The target was a sulfurtransferase from Gammaproteobacteria, or possibly one domain of it: MTADIAFDAYGFLTDPEAWNEEVAQAIAEKLGLGRLTEDHWNIIGYVREHYLKTGAIHPPEEICHRFHLDKRCIWQLFKGPLELWKVAGLPYPGAEAYTYMADMEPPA

The starting binder was a nanobody of 114 residues: QVQLVESGGGLVQVGGSLRLSCVVSGSDFRIFSIGWYRQAPGKRREMVADIFRGLPPEYAGSVKGRFTISRDNAKKTSYLQMNNVKPEDTGVYYCRLFAVGEYWGQGTQVTVSS

In silico complex, binder last:
């Protein structure tokens, strides 16, 4: 039996194990990102692995630097950290982390 | 069902070389990272080498310069080339990958003899 795919009231996937590439692409289309490129997938996978392993939120600028991309790459590719989190299929991160991601401004 | 099968383990003399392989089957999932961990008796499993897609390989300090990890995305295979092996390299070597989730192989024994 395949588990049902469910999103919470804030639009986050409730079960990270229900995530797959088709789900990620569907979320991306809903967010207006279009077809995900290899740069998108590299970052999505990185964020998923880091969070699922450690529970910590990796800062966007450090991610971009690691992949040798523009320091604003999260905004350029995903429109922001919150959208990245949703596409990566990670659950609601709690009020503090949500506010942190939602209010974060792109670097100058 | 994702399965990881390690091979290439065995007995190797100090200073010698050995090549480990990890074949991933049962899925066409995008593999984000694949790597090698090892566990000596009575010790914790430790990272040896890892490749995250789009990034350079990473190595434990104890193997840097002696071991080389590579991956063949088309064959869904990772290789660990072990050169100039030392007694401390003895242990069970596990393949690990991260895709939709984390997956581990059953391990292959490497024994370095003098």
């Amino acid at each position: 039996m395949t588990a049902d795919i469910a999103f919470d009231a804030y639009g986050f996937l409730t079960d990270p194990e229900a995530w797959n590439e088709e789900v990620a692409q569907a979320i991306a289309e809903k967010l207006g990102l279009g077809r995900l490129t290899e740069d998108h997938w590299n970052i999505i996978g990185y964020v998923r692995e880091h969070y699922l392993k450690t529970g910590a939120i990796h800062p966007p600028e450090e991610i971009c630097h690691r992949f040798h991309l523009d320091k604003r790459c999260i905004w350029q590719l995903f429109k922001g950290p919150l959208e990245l989190w949703k596409v990566a299929g990670l659950p609601y991160p709690g009020a503090e982390a949500y506010t942190y991601m939602a209010d974060m401004e792109p670097p100058a | 069902q994702v399965q990881l099968v390690e091979s290439g383990g065995g007995l190797v003399q100090v200073g010698g070389s050995l090549r480990l392989s990890c074949v991933v089957s049962g899925s066409d999932f995008r593999i984000f990272s694949i790597g090698w961990y090892r566990q000596a008796p009575g010790k914790r499993r430790e990272m040896v080498a890892d490749i995250f897609r789009g990034l350079p390989p990473e190595y434990a300090g104890s193997v840097k310069g002696r071991f080389t990890i590579s991956r063949d995305n088309a064959k869904k295979t990772s290789y660990l080339q072990m050169n100039n092996v030392k007694p401390e390299d003895t242990g069970v070597y596990y393949c690990r990958l991260f895709a939709v989730g984390e997956y581990w192989g059953q391990g292959t024994q490497v024994t370095v003899s003098s």

The site lay mainly on the target's helices. It offered the aromatic rings of Trp19, Trp41, Tyr46 and Phe67 and an open spot at Gly45, among acidic residues (Glu21, Glu38, Glu49) and basic ones (Arg48, Lys53, Arg66). The nanobody met it with all three binding loops, CDR1 to CDR3, and with framework Tyr37. Residues are numbered sequentially along each chain, not by an antibody scheme, and all mutations were in the binder. Nothing was tested at the bench: every structure and every effect on binding came from a model. Each variant was made from, and compared with, the best design so far, called the working design.

When Leu55 to His and Phe98 to Tyr were introduced, the predicted complex was far weaker. In CDR2, Leu55 had lain against the target's Tyr46, Arg66 and Phe67; in CDR3, Phe98 had covered its Arg48, Glu49 and Leu52. Both mutations added polarity to a packing surface, a plausible cost, but the variant could not be placed reliably on the target.

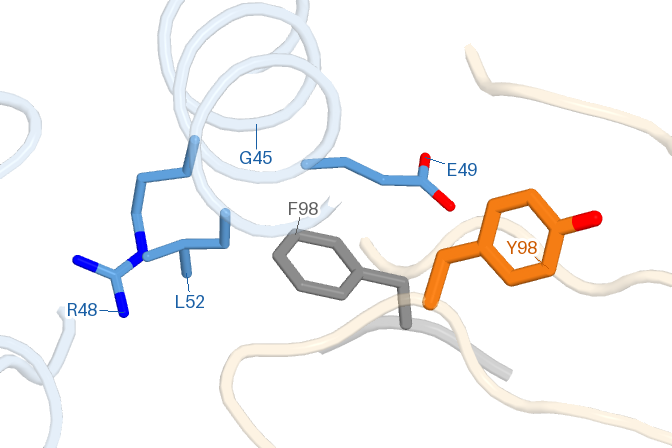
Phe98 to Tyr, laid onto the earlier pose near Arg48, Glu49 and Leu52, with the old side chain gray, the new one orange and target residues blue. Dashes in these pictures mark polar contacts in a single prediction; the text follows the consensus of the predictions, so the two can differ.

Phe29 to His with Phe52 to His yielded a binder predicted to be tighter, and it became the working design. In CDR1, residue 29 had grazed the target's Glu21 and now brushed Asn20 too. In CDR2, His52 kept the old ring's packing against the target's Gly45, Tyr46 and Phe67, gave up that with Glu49, and added hydrogen bonds to the backbone of Asn42 and Tyr46. A ring able both to pack and to bond may explain the gain, though neither mutation was tried alone.

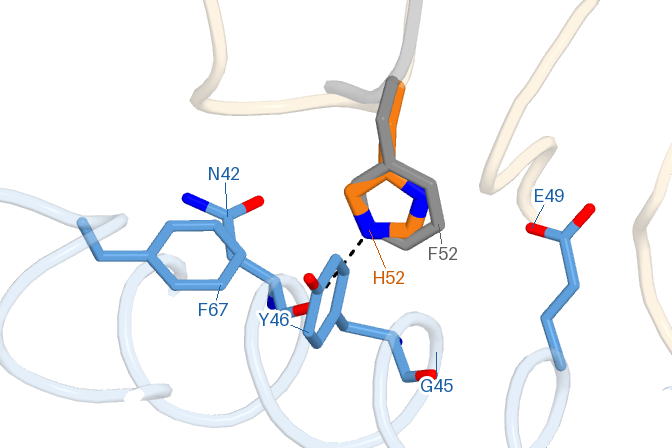
Phe52 to His, with the target's Asn42, Gly45, Tyr46, Glu49 and Phe67.

With Phe98 to Lys and Val100 to Lys in the binder, predicted affinity fell sharply. Val100 had rested against the target's Trp19 and Asn20 and made a backbone hydrogen bond to Arg48. No dependable pose emerged, but the mutations probably traded CDR3's hydrophobic packing for positive charges uncomfortably near that arginine.

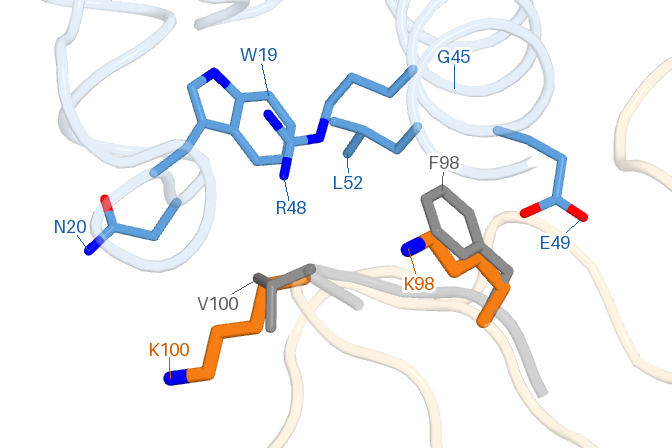
Phe98 to Lys and Val100 to Lys, with the target's Trp19, Asn20, Arg48, Glu49 and Leu52.

When His29 to Ala and Phe98 to Leu were introduced, the modelled complex was weaker. Ala29 only skimmed the target's Glu21. Leu98 still met the target's Glu49 but no longer packed against Arg48 or Leu52, suggesting that hydrophobicity could not replace the ring's breadth. The binder's His52 gained a hydrogen bond to Glu49, while its Asp50 came close to that same negative charge.

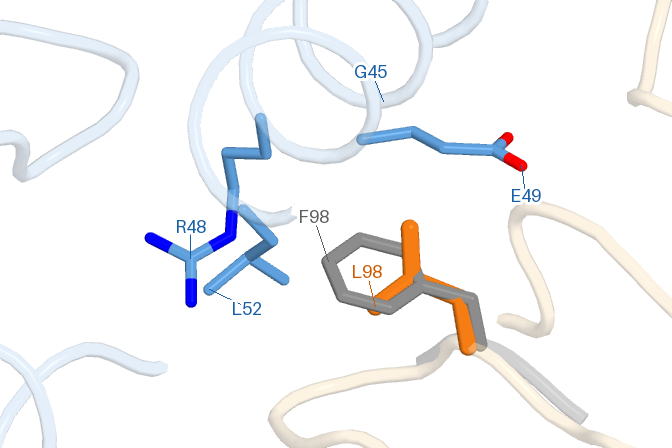
Phe98 to Leu, with the target's Gly45, Arg48, Glu49 and Leu52.

Phe32 to Leu and Leu55 to Asn, applied together, gave a far looser binder in the model, with no trustworthy pose. Phe32 of CDR1 had packed against the target's Trp19, Trp41 and Gly45. Leucine may have filled that space poorly, and the polar Asn55 seemed ill suited to the target's Tyr46 and Phe67.

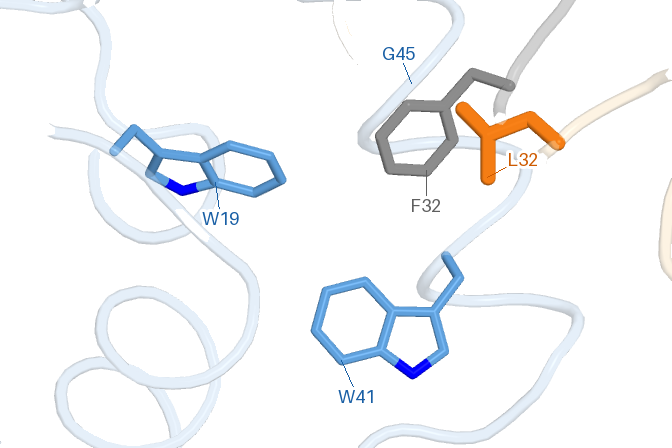
Phe32 to Leu, with the target's Trp19, Trp41 and Gly45.

Putting in Phe32 to Tyr and Phe98 to Ile lowered predicted affinity steeply. One mutation added a hydroxyl beside the target's tryptophans, and the other replaced the flat ring over its Arg48, Glu49 and Leu52 with a branched chain. The binding mode was uncertain, and this variant alone could not separate the two.

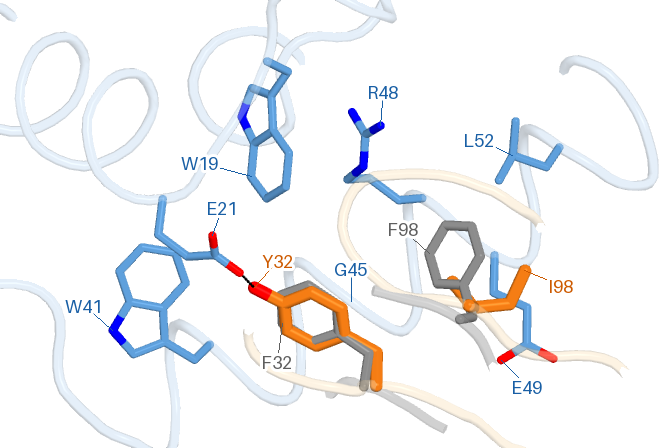
Phe32 to Tyr and Phe98 to Ile, with the target's Trp19, Glu21, Trp41, Arg48, Glu49 and Leu52.

When His52 to Met and Arg53 to Leu were introduced in CDR2, the computed complex was much weaker. Met52 lay against the target's Tyr46, Glu49 and His50 without the histidine's backbone hydrogen bonds. Arg53 had formed a salt bridge with the target's Glu38 and leaned on Asn42, whereas Leu53 only brushed Asn42 and Phe67. The binder also lost Glu58's salt bridge to Arg66 and Phe98's contact with Leu52. The loop seemed to depend on its polar anchors.

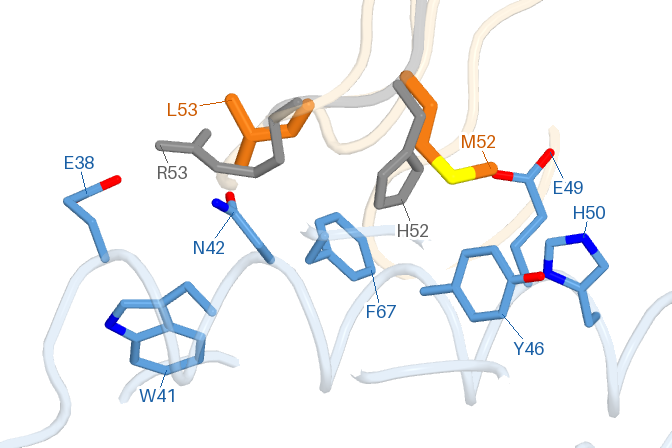
His52 to Met and Arg53 to Leu, with the target's Glu38, Asn42, Tyr46, Glu49, His50 and Phe67.

Gly54 to Asn with Arg96 to Leu yielded a binder expected to be far looser, and its position was unresolved. Gly54 had lightly touched the target's Asn42 and Phe67, and a side chain there may have crowded them or strained CDR2. In CDR3, losing Arg96 removed a like charge near the target's Lys53, but also a salt bridge to Glu49.

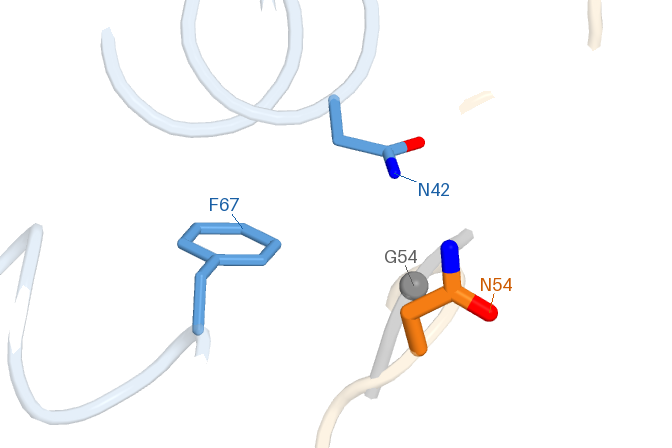
Gly54 to Asn, with the target's Asn42 and Phe67.

With Leu55 to Phe and Glu102 to Asp, predicted affinity dropped a long way, and the model settled on no convincing complex. Glu102 of CDR3, paired with the target's Lys53 at the start, had no steady contact in the working design. Suspicion therefore fell more on Phe55, perhaps too bulky for the space by the target's Tyr46, Arg66 and Phe67.

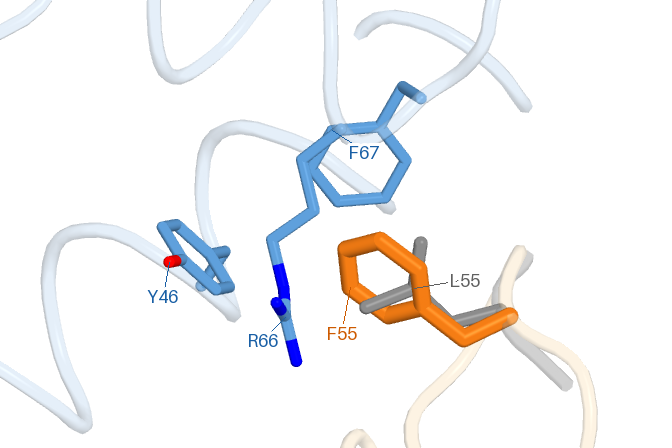
Leu55 to Phe, with the target's Tyr46, Arg66 and Phe67.

When Gly54 to Leu and Phe98 to Ile were introduced, the predicted complex was far weaker and its geometry unreliable. Added bulk beside the target's Asn42 and Phe67, or the missing ring over its Arg48 and Leu52, could each have been responsible.

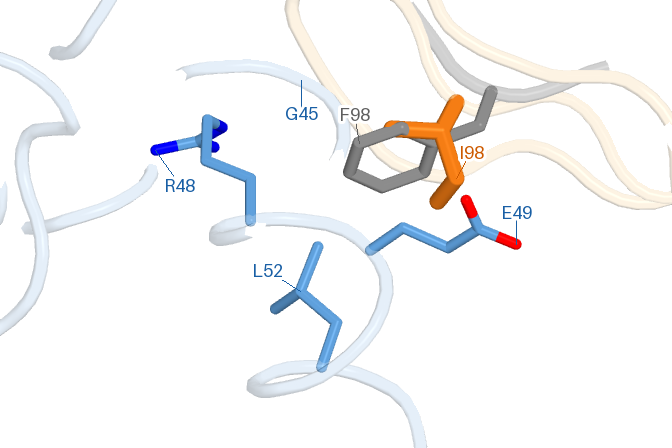
Phe98 to Ile, with the target's Gly45, Arg48, Glu49 and Leu52.

Gly54 to Phe and Val100 to Asp produced a much looser binder by prediction, again without a credible pose. Besides placing a large ring where glycine had been, the pair set a carboxylate where valine had met the target's Trp19, and shielding that charge from water would probably be costly.

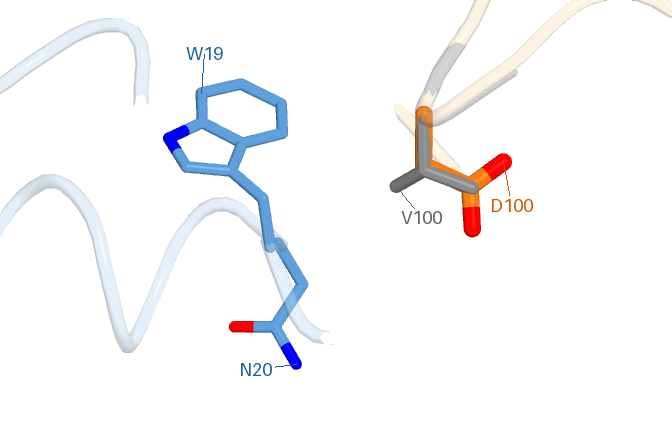
Val100 to Asp, with the target's Trp19 and Asn20.

Once Leu55 to Pro and Phe98 to Asp were put in, computed affinity fell heavily. The new contacts could not be established. Proline would constrain CDR2 and reach less far toward the target's Tyr46 and Phe67, while Asp98 would bring a negative charge up to its Glu49.

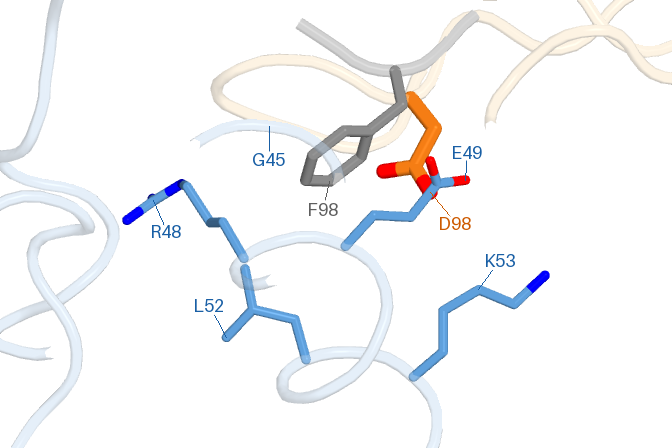
Phe98 to Asp, laid onto the earlier pose near the target's Arg48, Glu49, Leu52 and Lys53.

When Arg30 to Tyr and Phe32 to Tyr were introduced in CDR1, the modelled complex was tighter, and both were carried forward. Tyr30 gave up the arginine's salt bridges to the target's Glu21 and Glu38, but kept its packing against Glu21 and Trp41 and its backbone hydrogen bond to Glu21. Tyr32 stayed on the target's Trp19 and Gly45, left Trp41, and formed a hydrogen bond to Glu21, as did the binder's His29. Neutral hydrogen bonds apparently served this glutamate well. In hindsight, Ile98 was the likelier liability in the earlier Tyr32 variant.

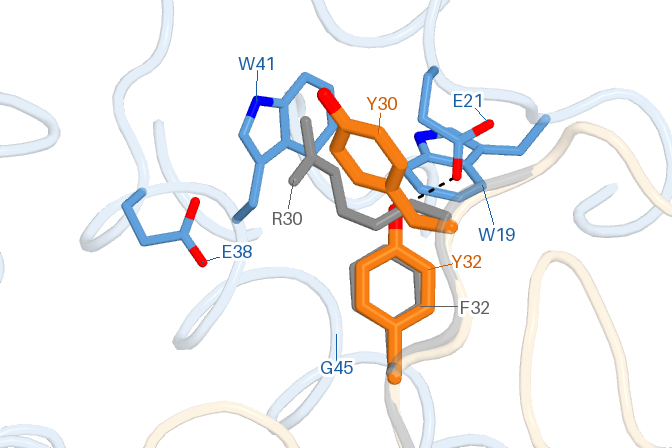
Arg30 to Tyr and Phe32 to Tyr, with the target's Trp19, Glu21, Glu38, Trp41 and Gly45.

Tyr32 to Met and His52 to Tyr, applied to this binder, left it far looser in the model, with no well-defined pose. Met32 lacked the hydroxyl that had reached the target's Glu21. The longer Tyr52 probably could not reproduce histidine's bonds to the backbone of the target's Asn42 and Tyr46.

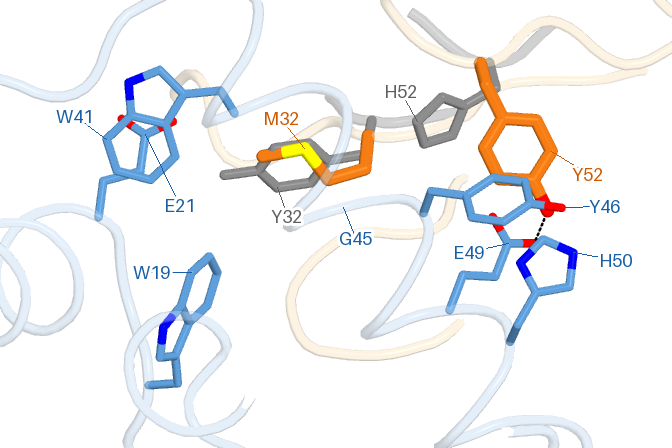
Tyr32 to Met and His52 to Tyr, with the target's Trp19, Glu21, Gly45 and Tyr46.

With Asp28 to Ser in CDR1 and Ala99 to Ser in CDR3, predicted affinity rose, and this variant became the working design. Neither position touched the target steadily, before or after, so the contacts did not explain the gain.

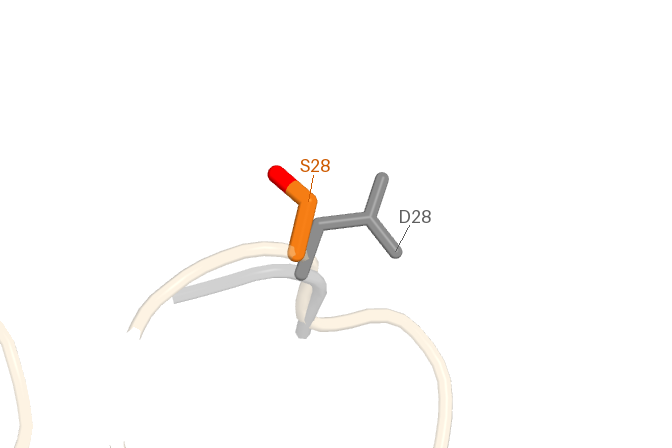
Asp28 to Ser, with no target residue close enough to be drawn.

When His29 to Tyr and Arg96 to Tyr were introduced, the predicted complex was much weaker. His29 had lain against the target's Asn20 and bonded to Glu21; Tyr29 merely grazed Glu21. Tyr96 skimmed the target's Lys53, with no salt bridge to Glu49. The binder's Val100 picked up contact with Glu17, but Tyr32 lost its bond to Glu21, His52 its bond to Tyr46, and Phe98 its packing against Arg48. The disturbance appeared to spread through all three loops.

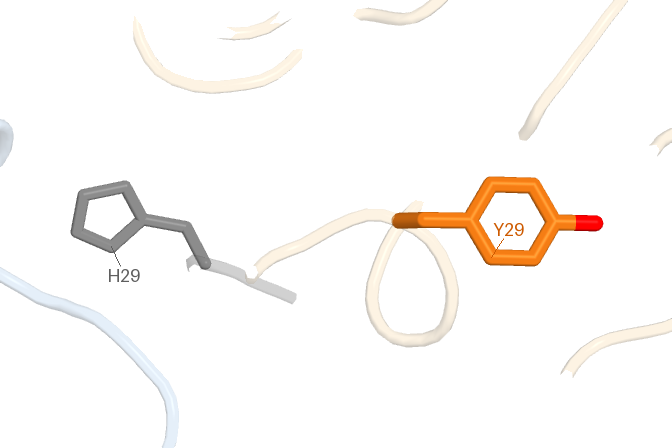
His29 to Tyr, with the old binder laid onto the new pose and no target residue close enough to be drawn.

Tyr32 to Val with Arg53 to Lys yielded a binder predicted to be far looser, whose placement was in doubt. Val32 offered neither a ring for the target's Trp19 nor a hydroxyl for Glu21. Lys53 kept the binder's positive charge but may have been unable to engage the target's Glu38 and Asn42 together, as arginine had.

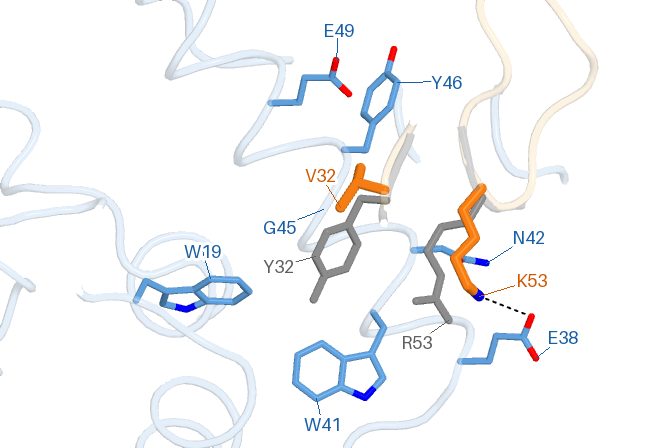
Tyr32 to Val and Arg53 to Lys, with the target's Trp19, Glu38, Asn42 and Gly45.

Putting in Ser33 to Asp and Gly54 to Lys cut predicted affinity severely, and the binder adopted a different pose. Ser33 of CDR1 had formed a hydrogen bond with the target's Glu49, which an aspartate would be expected to repel. Lys54 left the target's Asn42 and Phe67 to lie against Asp103 and form a salt bridge with Glu105, while Asp33 ended up near another acid, the target's Glu83.

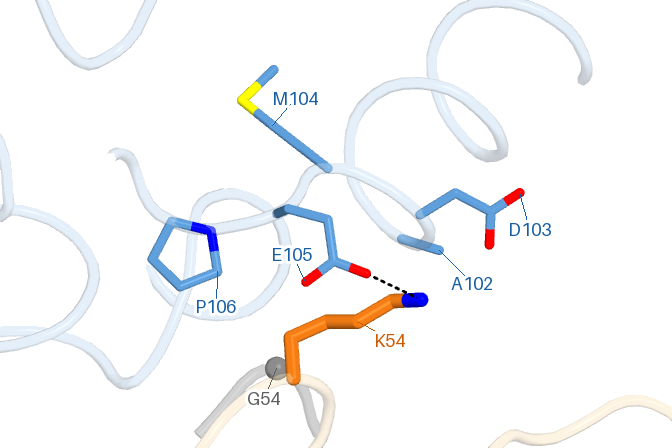
Gly54 to Lys, with the old binder laid onto the new pose, near the target's Asp103 and Glu105.

The best design overall carried Asp28 to Ser, Phe29 to His, Arg30 to Tyr, Phe32 to Tyr, Phe52 to His and Ala99 to Ser. It was predicted to bind far better than the starting nanobody, through a confidently modelled interface. Its sequence was: QVQLVESGGGLVQVGGSLRLSCVVSGSSHYIYSIGWYRQAPGKRREMVADIHRGLPPEYAGSVKGRFTISRDNAKKTSYLQMNNVKPEDTGVYYCRLFSVGEYWGQGTQVTVSS

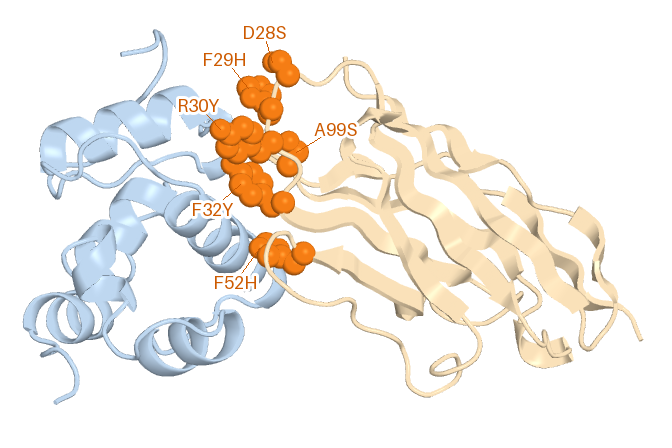
The whole final complex, with the target pale blue, the binder pale orange and the side chains that differ from the start as orange spheres.

Since mutations came in pairs, the preferences of single positions remain inferences. In CDR1, the predictions favored rings that both pack and form hydrogen bonds: His29, Tyr30 and Tyr32 around the target's Glu21, with the tyrosines against Trp41 and Trp19. In CDR2, they favored a compact polar ring at 52 for the target's helix backbone, arginine at 53 for Glu38 and Asn42, glycine at 54, and leucine at 55 against Tyr46 and Phe67. In CDR3, they favored phenylalanine at 98 across the target's Arg48, Glu49 and Leu52, and a small hydrophobic residue at 100 by Trp19. The target's Glu49 was partnered by the binder's Ser33 and Arg96, while the binder's Tyr37 and Glu58, never varied, held Lys53 and Arg66.

The predictions disfavored acids facing the target's Glu49, charges on the hydrophobic contacts of CDR3, non-aromatic residues at 32, and the loss of Arg53 or Arg96. Every variant that replaced the binder's Gly54, Leu55 or Phe98 was predicted to bind less well, even when the substitution looked conservative.